Researcher: The target is Immunity protein 8 from Paracoccus: MRASIKSLDIEGLDDPEAWPEDIEYFAALIVMTIGPDYEDAGEFFSCTVCSPLWFAENVLKTKRLDPSHEDIQHPPKFGRHYLFATRFNEKLIVEAVRHWVTSQEGVDWQDLAVRLSRNLAWEFEDYREYVEAPQ

The starting nanobody, numbered sequentially along its chain, is: QVQLVESGGGLVQAGGSLRLSCTASGYTGPFNLMAWYRQAPGKERELVAAIWTKGLTRYADSVKGRFTISRDNTKNTVSLQMDSLKPEDTAVYYCNAVVINLPTQERYYFWGQGTQVTVSS

Structure prediction before any mutation:
Amino acid sequence: MRASIKSLDIEGLDDPEAWPEDIEYFAALIVMTIGPDYEDAGEFFSCTVCSPLWFAENVLKTKRLDPSHEDIQHPPKFGRHYLFATRFNEKLIVEAVRHWVTSQEGVDWQDLAVRLSRNLAWEFEDYREYVEAPQ
Amino acid sequence: QVQLVESGGGLVQAGGSLRLSCTASGYTGPFNLMAWYRQAPGKERELVAAIWTKGLTRYADSVKGRFTISRDNTKNTVSLQMDSLKPEDTAVYYCNAVVINLPTQERYYFWGQGTQVTVSS
């Protein structure tokens, strides 16, 4: 079973006038519908495309309001569901995602979706859990 | 506090139509994802339909062609038009909304209290 992208949007950056002012400092959410290549329907998958400069500043240097642990400013963190590009280029970003997604194979949809979830956030992973709003 | 309030549920005969609406308060930006779930007695909650900010949609197989999800980002409202209703559609319908924080990858989920839909034969 092979995957196909049924639809793809890059939120906030698909209008040329909305392109980042600094093409080396950006982040955006990529949202897709992905399913078996023999079906028209699919499930939601997403990832964050960002530059290393944006990632360093916004993810790794994220301020935490925990005054009891001033020695752990900028703790190491695992990264999940990121696609890195040094510069924003919509065509190259879409090609990289499409190439990787279409290279995935599984014995059934569950297996294929788990393989896709190695790089992409899968919708069922998140819809089953209640999470309170940030205070 | 973010609150989701559902409306539009009720009793309807098979073959009829209902329109559910859900309005969010306490949040000024658009949600990344809004959805409708349902739960029938003795069954697990299941996804009915979902819609991203820019209109990408997903439907459960059991409702394709009969239900239509839509959203109004300026009002933080999601709607579910339910046509050709069947007794099997009888359930409590829940509104769901998700905010994704890009720096943290955190997904903040919000649930409504639910609205009853009853389809009589």

Modeller: Every structure and binding outcome here is a computed prediction, not a measurement.

Researcher: The first design changes binder leucine 56 to alanine in CDR2 and proline 103 to alanine in CDR3. Leu56 rests on the target's Ser7, Asp9, Val31 and Met32, and Pro103 on its Trp54 and Asn58. Would this hurt binding?

Modeller: Yes, it's predicted to hurt. Ala56 only grazes the target, and Ala103 keeps just Asn58. Lost packing probably matters, though either mutation could be responsible.

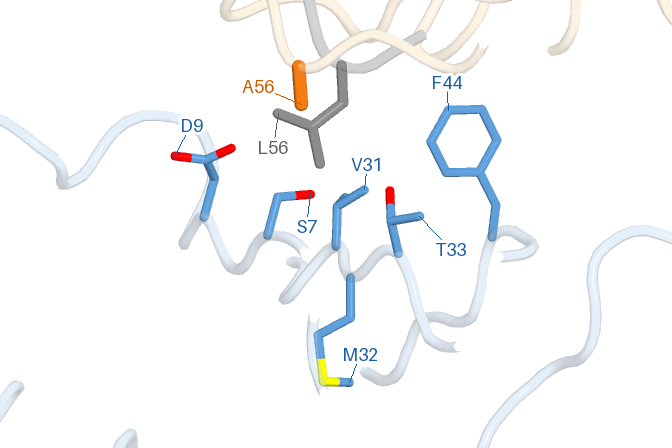
Leucine 56 to alanine near target Ser7, Asp9, Val31 and Met32, with the old side chain gray, the new orange and target residues blue. Each close-up shows one of several predicted models, with close polar atoms joined by dashes; a bond that most other predictions lack is treated as absent in the text.

Researcher: CDR3's Leu102 touches target Leu29 and Thr48. What happens to affinity with leucine 102 to tyrosine?

Modeller: Predicted affinity holds steady. Tyr102 trades Thr48 for target Leu13 and a backbone hydrogen bond to Tyr82, while binder Pro103 leaves target Trp54. Gains and losses may cancel.

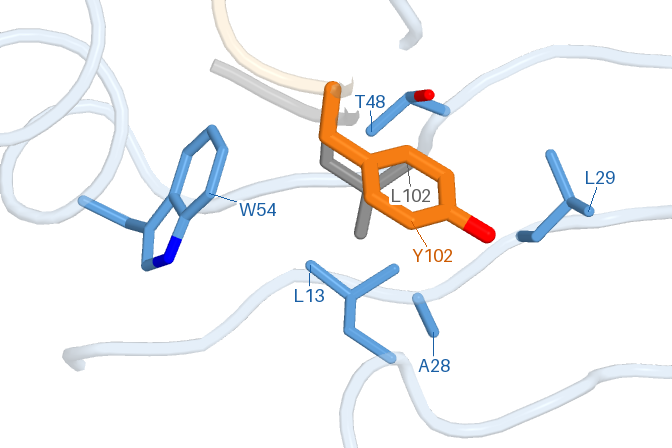
Leucine 102 to tyrosine beside target Leu13, Leu29 and Thr48.

Researcher: In CDR2, Thr53 brushes target Glu11, and Thr57 brushes Thr33 and Phe44. After threonine 53 to serine and threonine 57 to leucine, is binding more or less avid?

Modeller: Apparently neither; modelled binding looks unchanged. Ser53 hydrogen-bonds to Glu11 and Leu57 stays peripheral. Binder Arg58 loses its salt bridge to target Glu123, perhaps offsetting that gain.

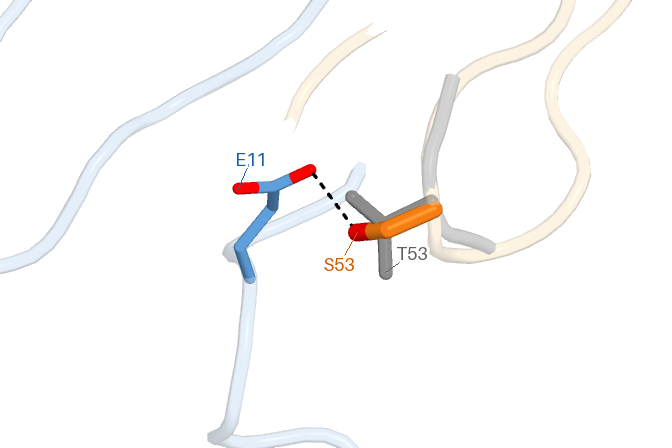
Threonine 53 to serine beside target Glu11.

Researcher: CDR1's Leu33 lies against target Phe44, and Leu56 against the strand around Val31. How would leucine 33 to proline with leucine 56 to serine change engagement?

Modeller: It greatly weakens predicted engagement, leaving no reliable pose. Both remove nonpolar bulk, and proline may distort the backbone, but their effects can't be separated.

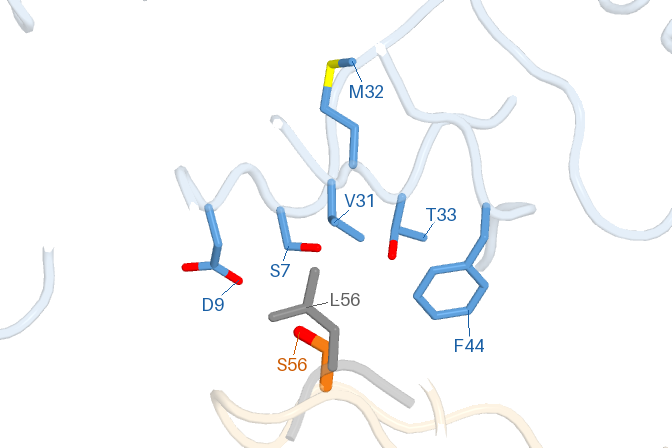
Leucine 56 to serine near target Ser7, Asp9, Val31 and Met32.

Researcher: Next come lysine 54 to glycine, where the lysine touches target Glu11, and leucine 56 to tryptophan at the Val31 patch. Is affinity gained or lost?

Modeller: Likely neither; predicted affinity holds. Gly54 has no stable contact, and Trp56 keeps only Ser7. New packing by binder Leu33 and Leu47 on target Phe124 may compensate.

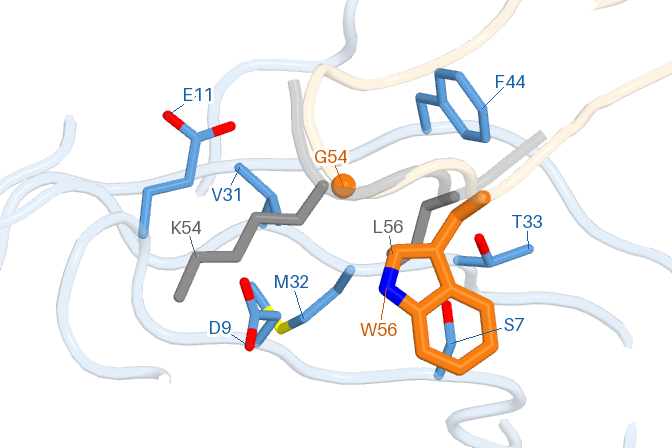
Lysine 54 to glycine and leucine 56 to tryptophan near target Ser7, Asp9, Glu11 and Val31.

Researcher: At that same patch, how does leucine 56 to isoleucine compare with the incumbent, still our starting design?

Modeller: It's predicted to bind about as well. Ile56 exchanges target Met32 for Leu8 and keeps the rest, plausibly because it is similarly sized and nonpolar.

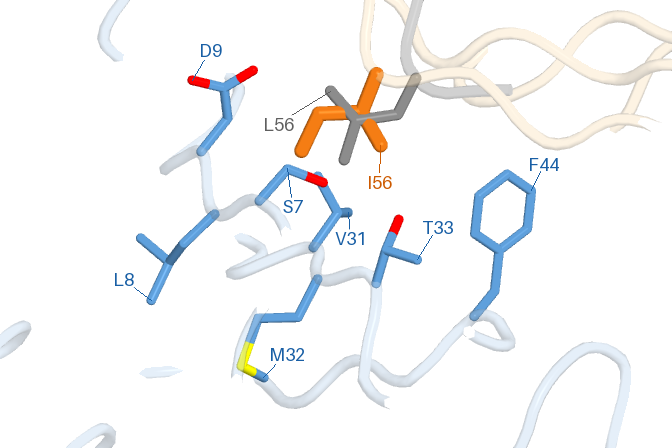
Leucine 56 to isoleucine beside target Ser7, Leu8, Asp9 and Val31.

Researcher: Would it hurt to pair leucine 56 to isoleucine with proline 103 to tyrosine, where the proline meets target Trp54 and Asn58?

Modeller: No, it's predicted to help, and this becomes the incumbent. Tyr103 keeps both partners and reaches target Leu13, while Ile56 touches Ser7, Leu8 and Asp9. Since isoleucine alone was neutral, the larger aromatic surface probably supplies the gain.

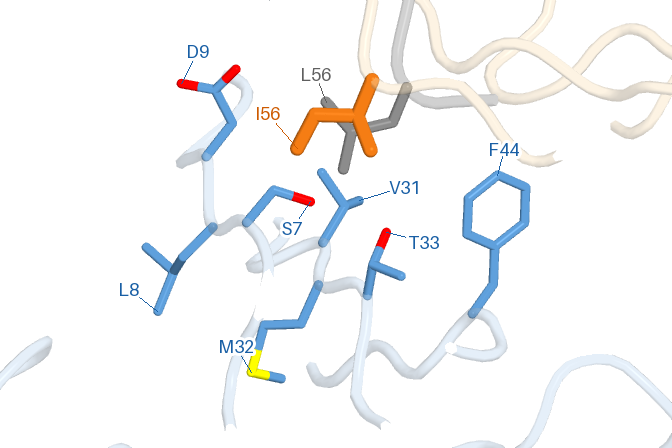
Leucine 56 to isoleucine near target Ser7, Leu8 and Asp9.

Researcher: Leu102 now touches target Leu13, Ala28, Leu29 and Thr48. What does leucine 102 to tyrosine do here?

Modeller: Predicted affinity falls. Tyr102 makes its backbone bond to target Tyr82 but gives up Ala28 and Thr48, and binder Tyr103 loses Leu13. The ring may disrupt an already well-packed arrangement.

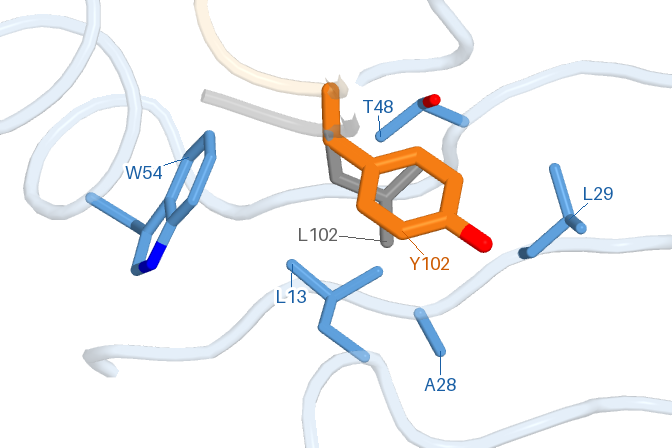
Leucine 102 to tyrosine among target Leu13, Ala28, Leu29 and Thr48.

Researcher: CDR2's Arg58 forms salt bridges with target Glu43 and Glu123, packs against Phe44 and hydrogen-bonds to Gly42's backbone. After arginine 58 to aspartate plus leucine 102 to tyrosine, is binding more or less avid?

Modeller: Far less avid, the prediction suggests, with no dependable pose. Tyrosine alone cost less, so the extra damage likely comes from placing a negative charge beside two glutamates.

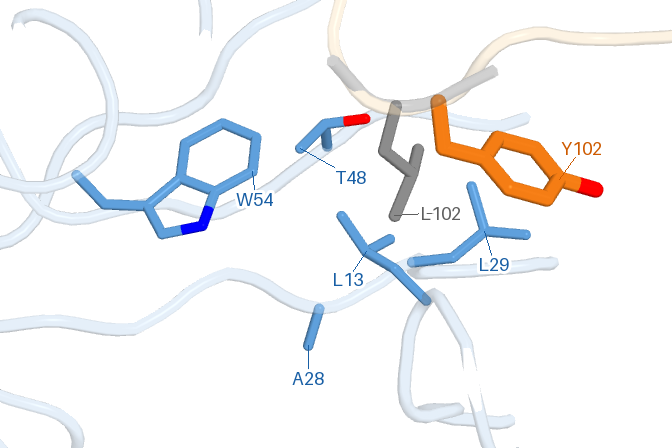
Leucine 102 to tyrosine near target Leu13, Leu29 and Thr48.

Researcher: In CDR2, Trp52 covers target Val31 and Phe44, while Thr53 now hydrogen-bonds to Glu11 and touches Pro16. How would tryptophan 52 to serine with threonine 53 to arginine change engagement?

Modeller: It strengthens predicted engagement, and both mutations carry forward. Ser52 retains Phe44. Arg53 forms a salt bridge with Glu11 and hydrogen-bonds to the Gly12 and Leu13 backbone, while binder Lys54 pairs with target Glu17. Positive charge seems to suit this acidic loop, though neither mutation is tested alone.

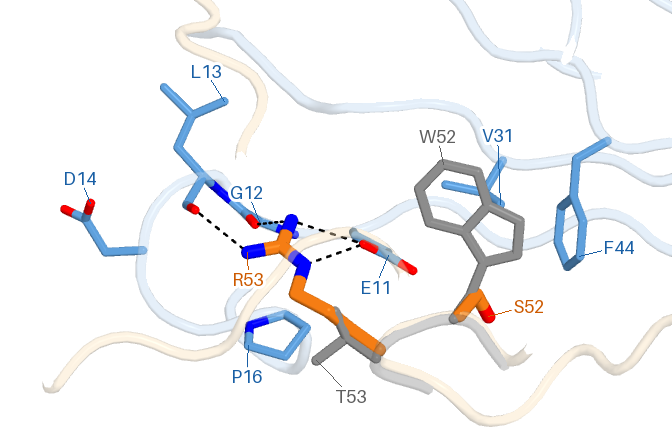
Tryptophan 52 to serine and threonine 53 to arginine near target Glu11, Pro16 and Phe44.

Researcher: Ile56 now contacts target Ser7, Leu8, Asp9 and Phe44, and Leu102 only Leu13 and Leu29. Would isoleucine 56 to tryptophan with leucine 102 to tyrosine gain or lose affinity?

Modeller: It's predicted to lose a great deal, and no convincing pose emerges. Tryptophan was tolerated alongside Gly54 and Trp52, so any crowding would depend on its surroundings. This pair alone can't assign blame.

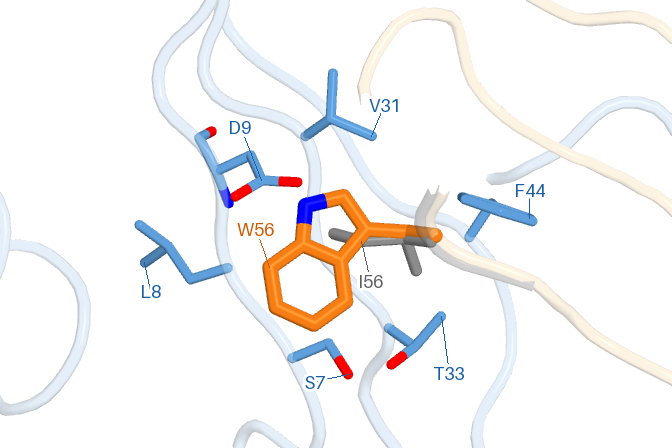
Isoleucine 56 to tryptophan, laid onto the earlier design's pose, near target Ser7, Leu8, Asp9 and Phe44.

Researcher: How does leucine 102 to aspartate, at that Leu13 and Leu29 contact, compare with the incumbent?

Modeller: Modelled binding is about the same. Asp102 loses Leu29 but hydrogen-bonds to target Thr48 and, through backbone, to Tyr82. Polar bonds apparently make up for lost packing.

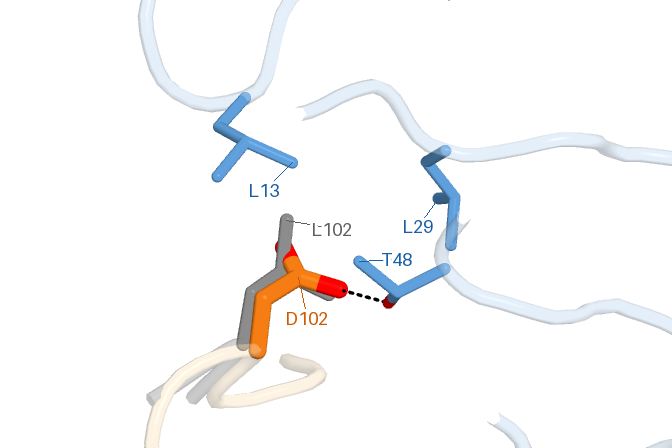
Leucine 102 to aspartate beside target Leu13, Leu29 and Thr48.

Researcher: Would leucine 102 to tyrosine alone, at the same spot, hurt this incumbent?

Modeller: No, it's predicted to help, giving a new incumbent. Tyr102 keeps both target leucines, hydrogen-bonds to Leu13's backbone and makes the Tyr82 backbone bond. Binder Ile100 also reaches Leu29. Leu102 had already lost Ala28 and Thr48, so perhaps there is less to sacrifice. This also implicates Trp56 in the earlier pair's loss.

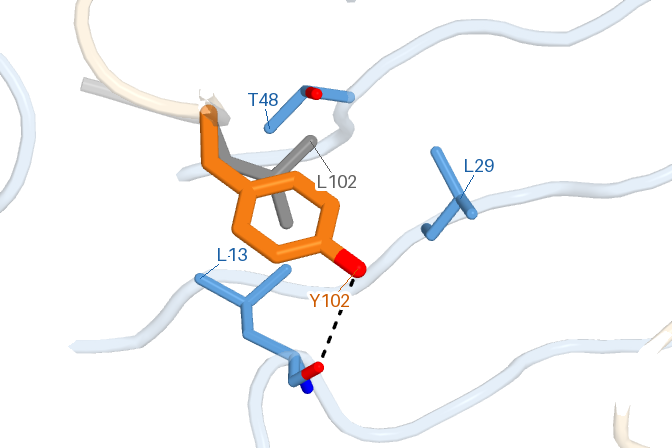
Leucine 102 to tyrosine near target Leu13, Leu29 and Thr48.

Researcher: Binder Arg53 grips the target's Glu11 loop, while Lys54 touches Asp9, Glu11 and Pro16, bonds to Ile10's backbone and pairs with Glu17. What follows from arginine 53 to lysine with lysine 54 to tyrosine?

Modeller: Predicted affinity falls sharply, and the pose changes. Lys53 finds no lasting partner, and Tyr54 sits on target Phe44. Losing arginine's multiple hydrogen bonds, the charge at 54, or both probably releases the loop.

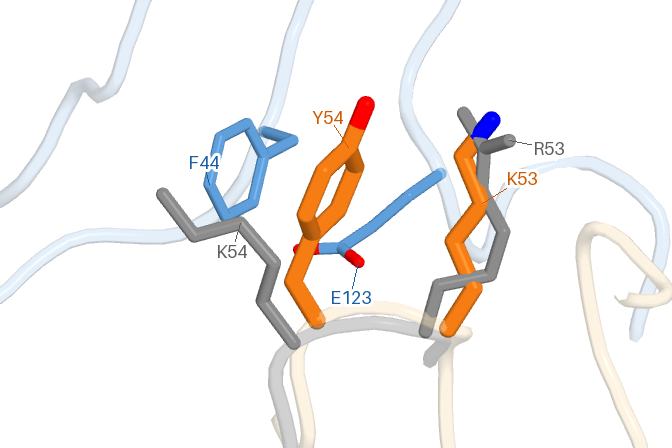
Arginine 53 to lysine and lysine 54 to tyrosine, with the old binder laid onto the new pose, near target Phe44 and Glu123.

Researcher: CDR3's Tyr109 packs against target Phe124 and Tyr127 and hydrogen-bonds to the Glu123 and Arg128 backbone. After tyrosine 109 to lysine, plus arginine 53 to serine at the Glu11 loop, is binding more or less avid?

Modeller: Much less avid, by prediction, with no trustworthy pose. Serine at 53 was tolerated earlier, but here it replaces a well-connected arginine, while lysine removes an aromatic contact. Either could contribute.

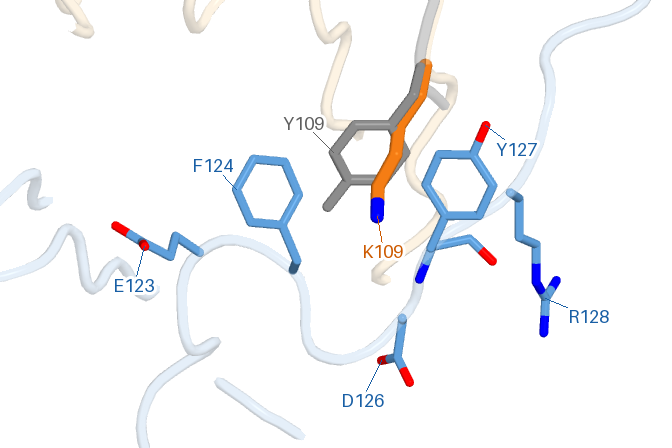
Tyrosine 109 to lysine, laid onto the earlier design's pose, near target Glu123, Phe124, Tyr127 and Arg128.

Researcher: Which design is best overall?

Modeller: The one carrying Ser52, Arg53, Ile56, Tyr102 and Tyr103, predicted to bind far better than the start: QVQLVESGGGLVQAGGSLRLSCTASGYTGPFNLMAWYRQAPGKERELVAAISRKGITRYADSVKGRFTISRDNTKNTVSLQMDSLKPEDTAVYYCNAVVINYYTQERYYFWGQGTQVTVSS

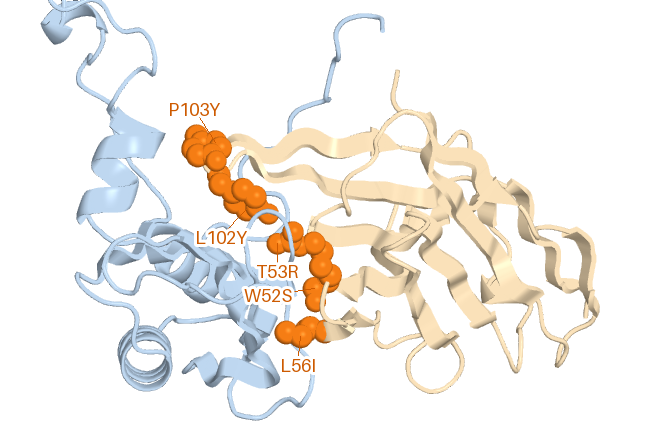
The final complex, with the target pale blue, the binder pale orange and side chains differing from the start as orange spheres.

Researcher: What does this target want from a binder?

Modeller: The predictions favor positive CDR2 side chains facing its acids: Arg53 at Glu11, Lys54 at Glu17, and Arg58 at Glu43 and Glu123. They favor medium nonpolar residues at binder 33, against Phe44, and 56, against the Ser7 strand. In CDR3 they favor tyrosines: 103 on target Trp54 and Asn58, 109 on Phe124 and Tyr127, and 102 on Leu13 and Leu29, though that one helps only after the changes at 52 and 53.

They argue against an acid at 58 and tryptophan at 56 in the final setting. Shrinking 56, placing proline at 33, or replacing Arg53, Lys54 or Tyr109 also looks risky, although that evidence comes from paired mutations.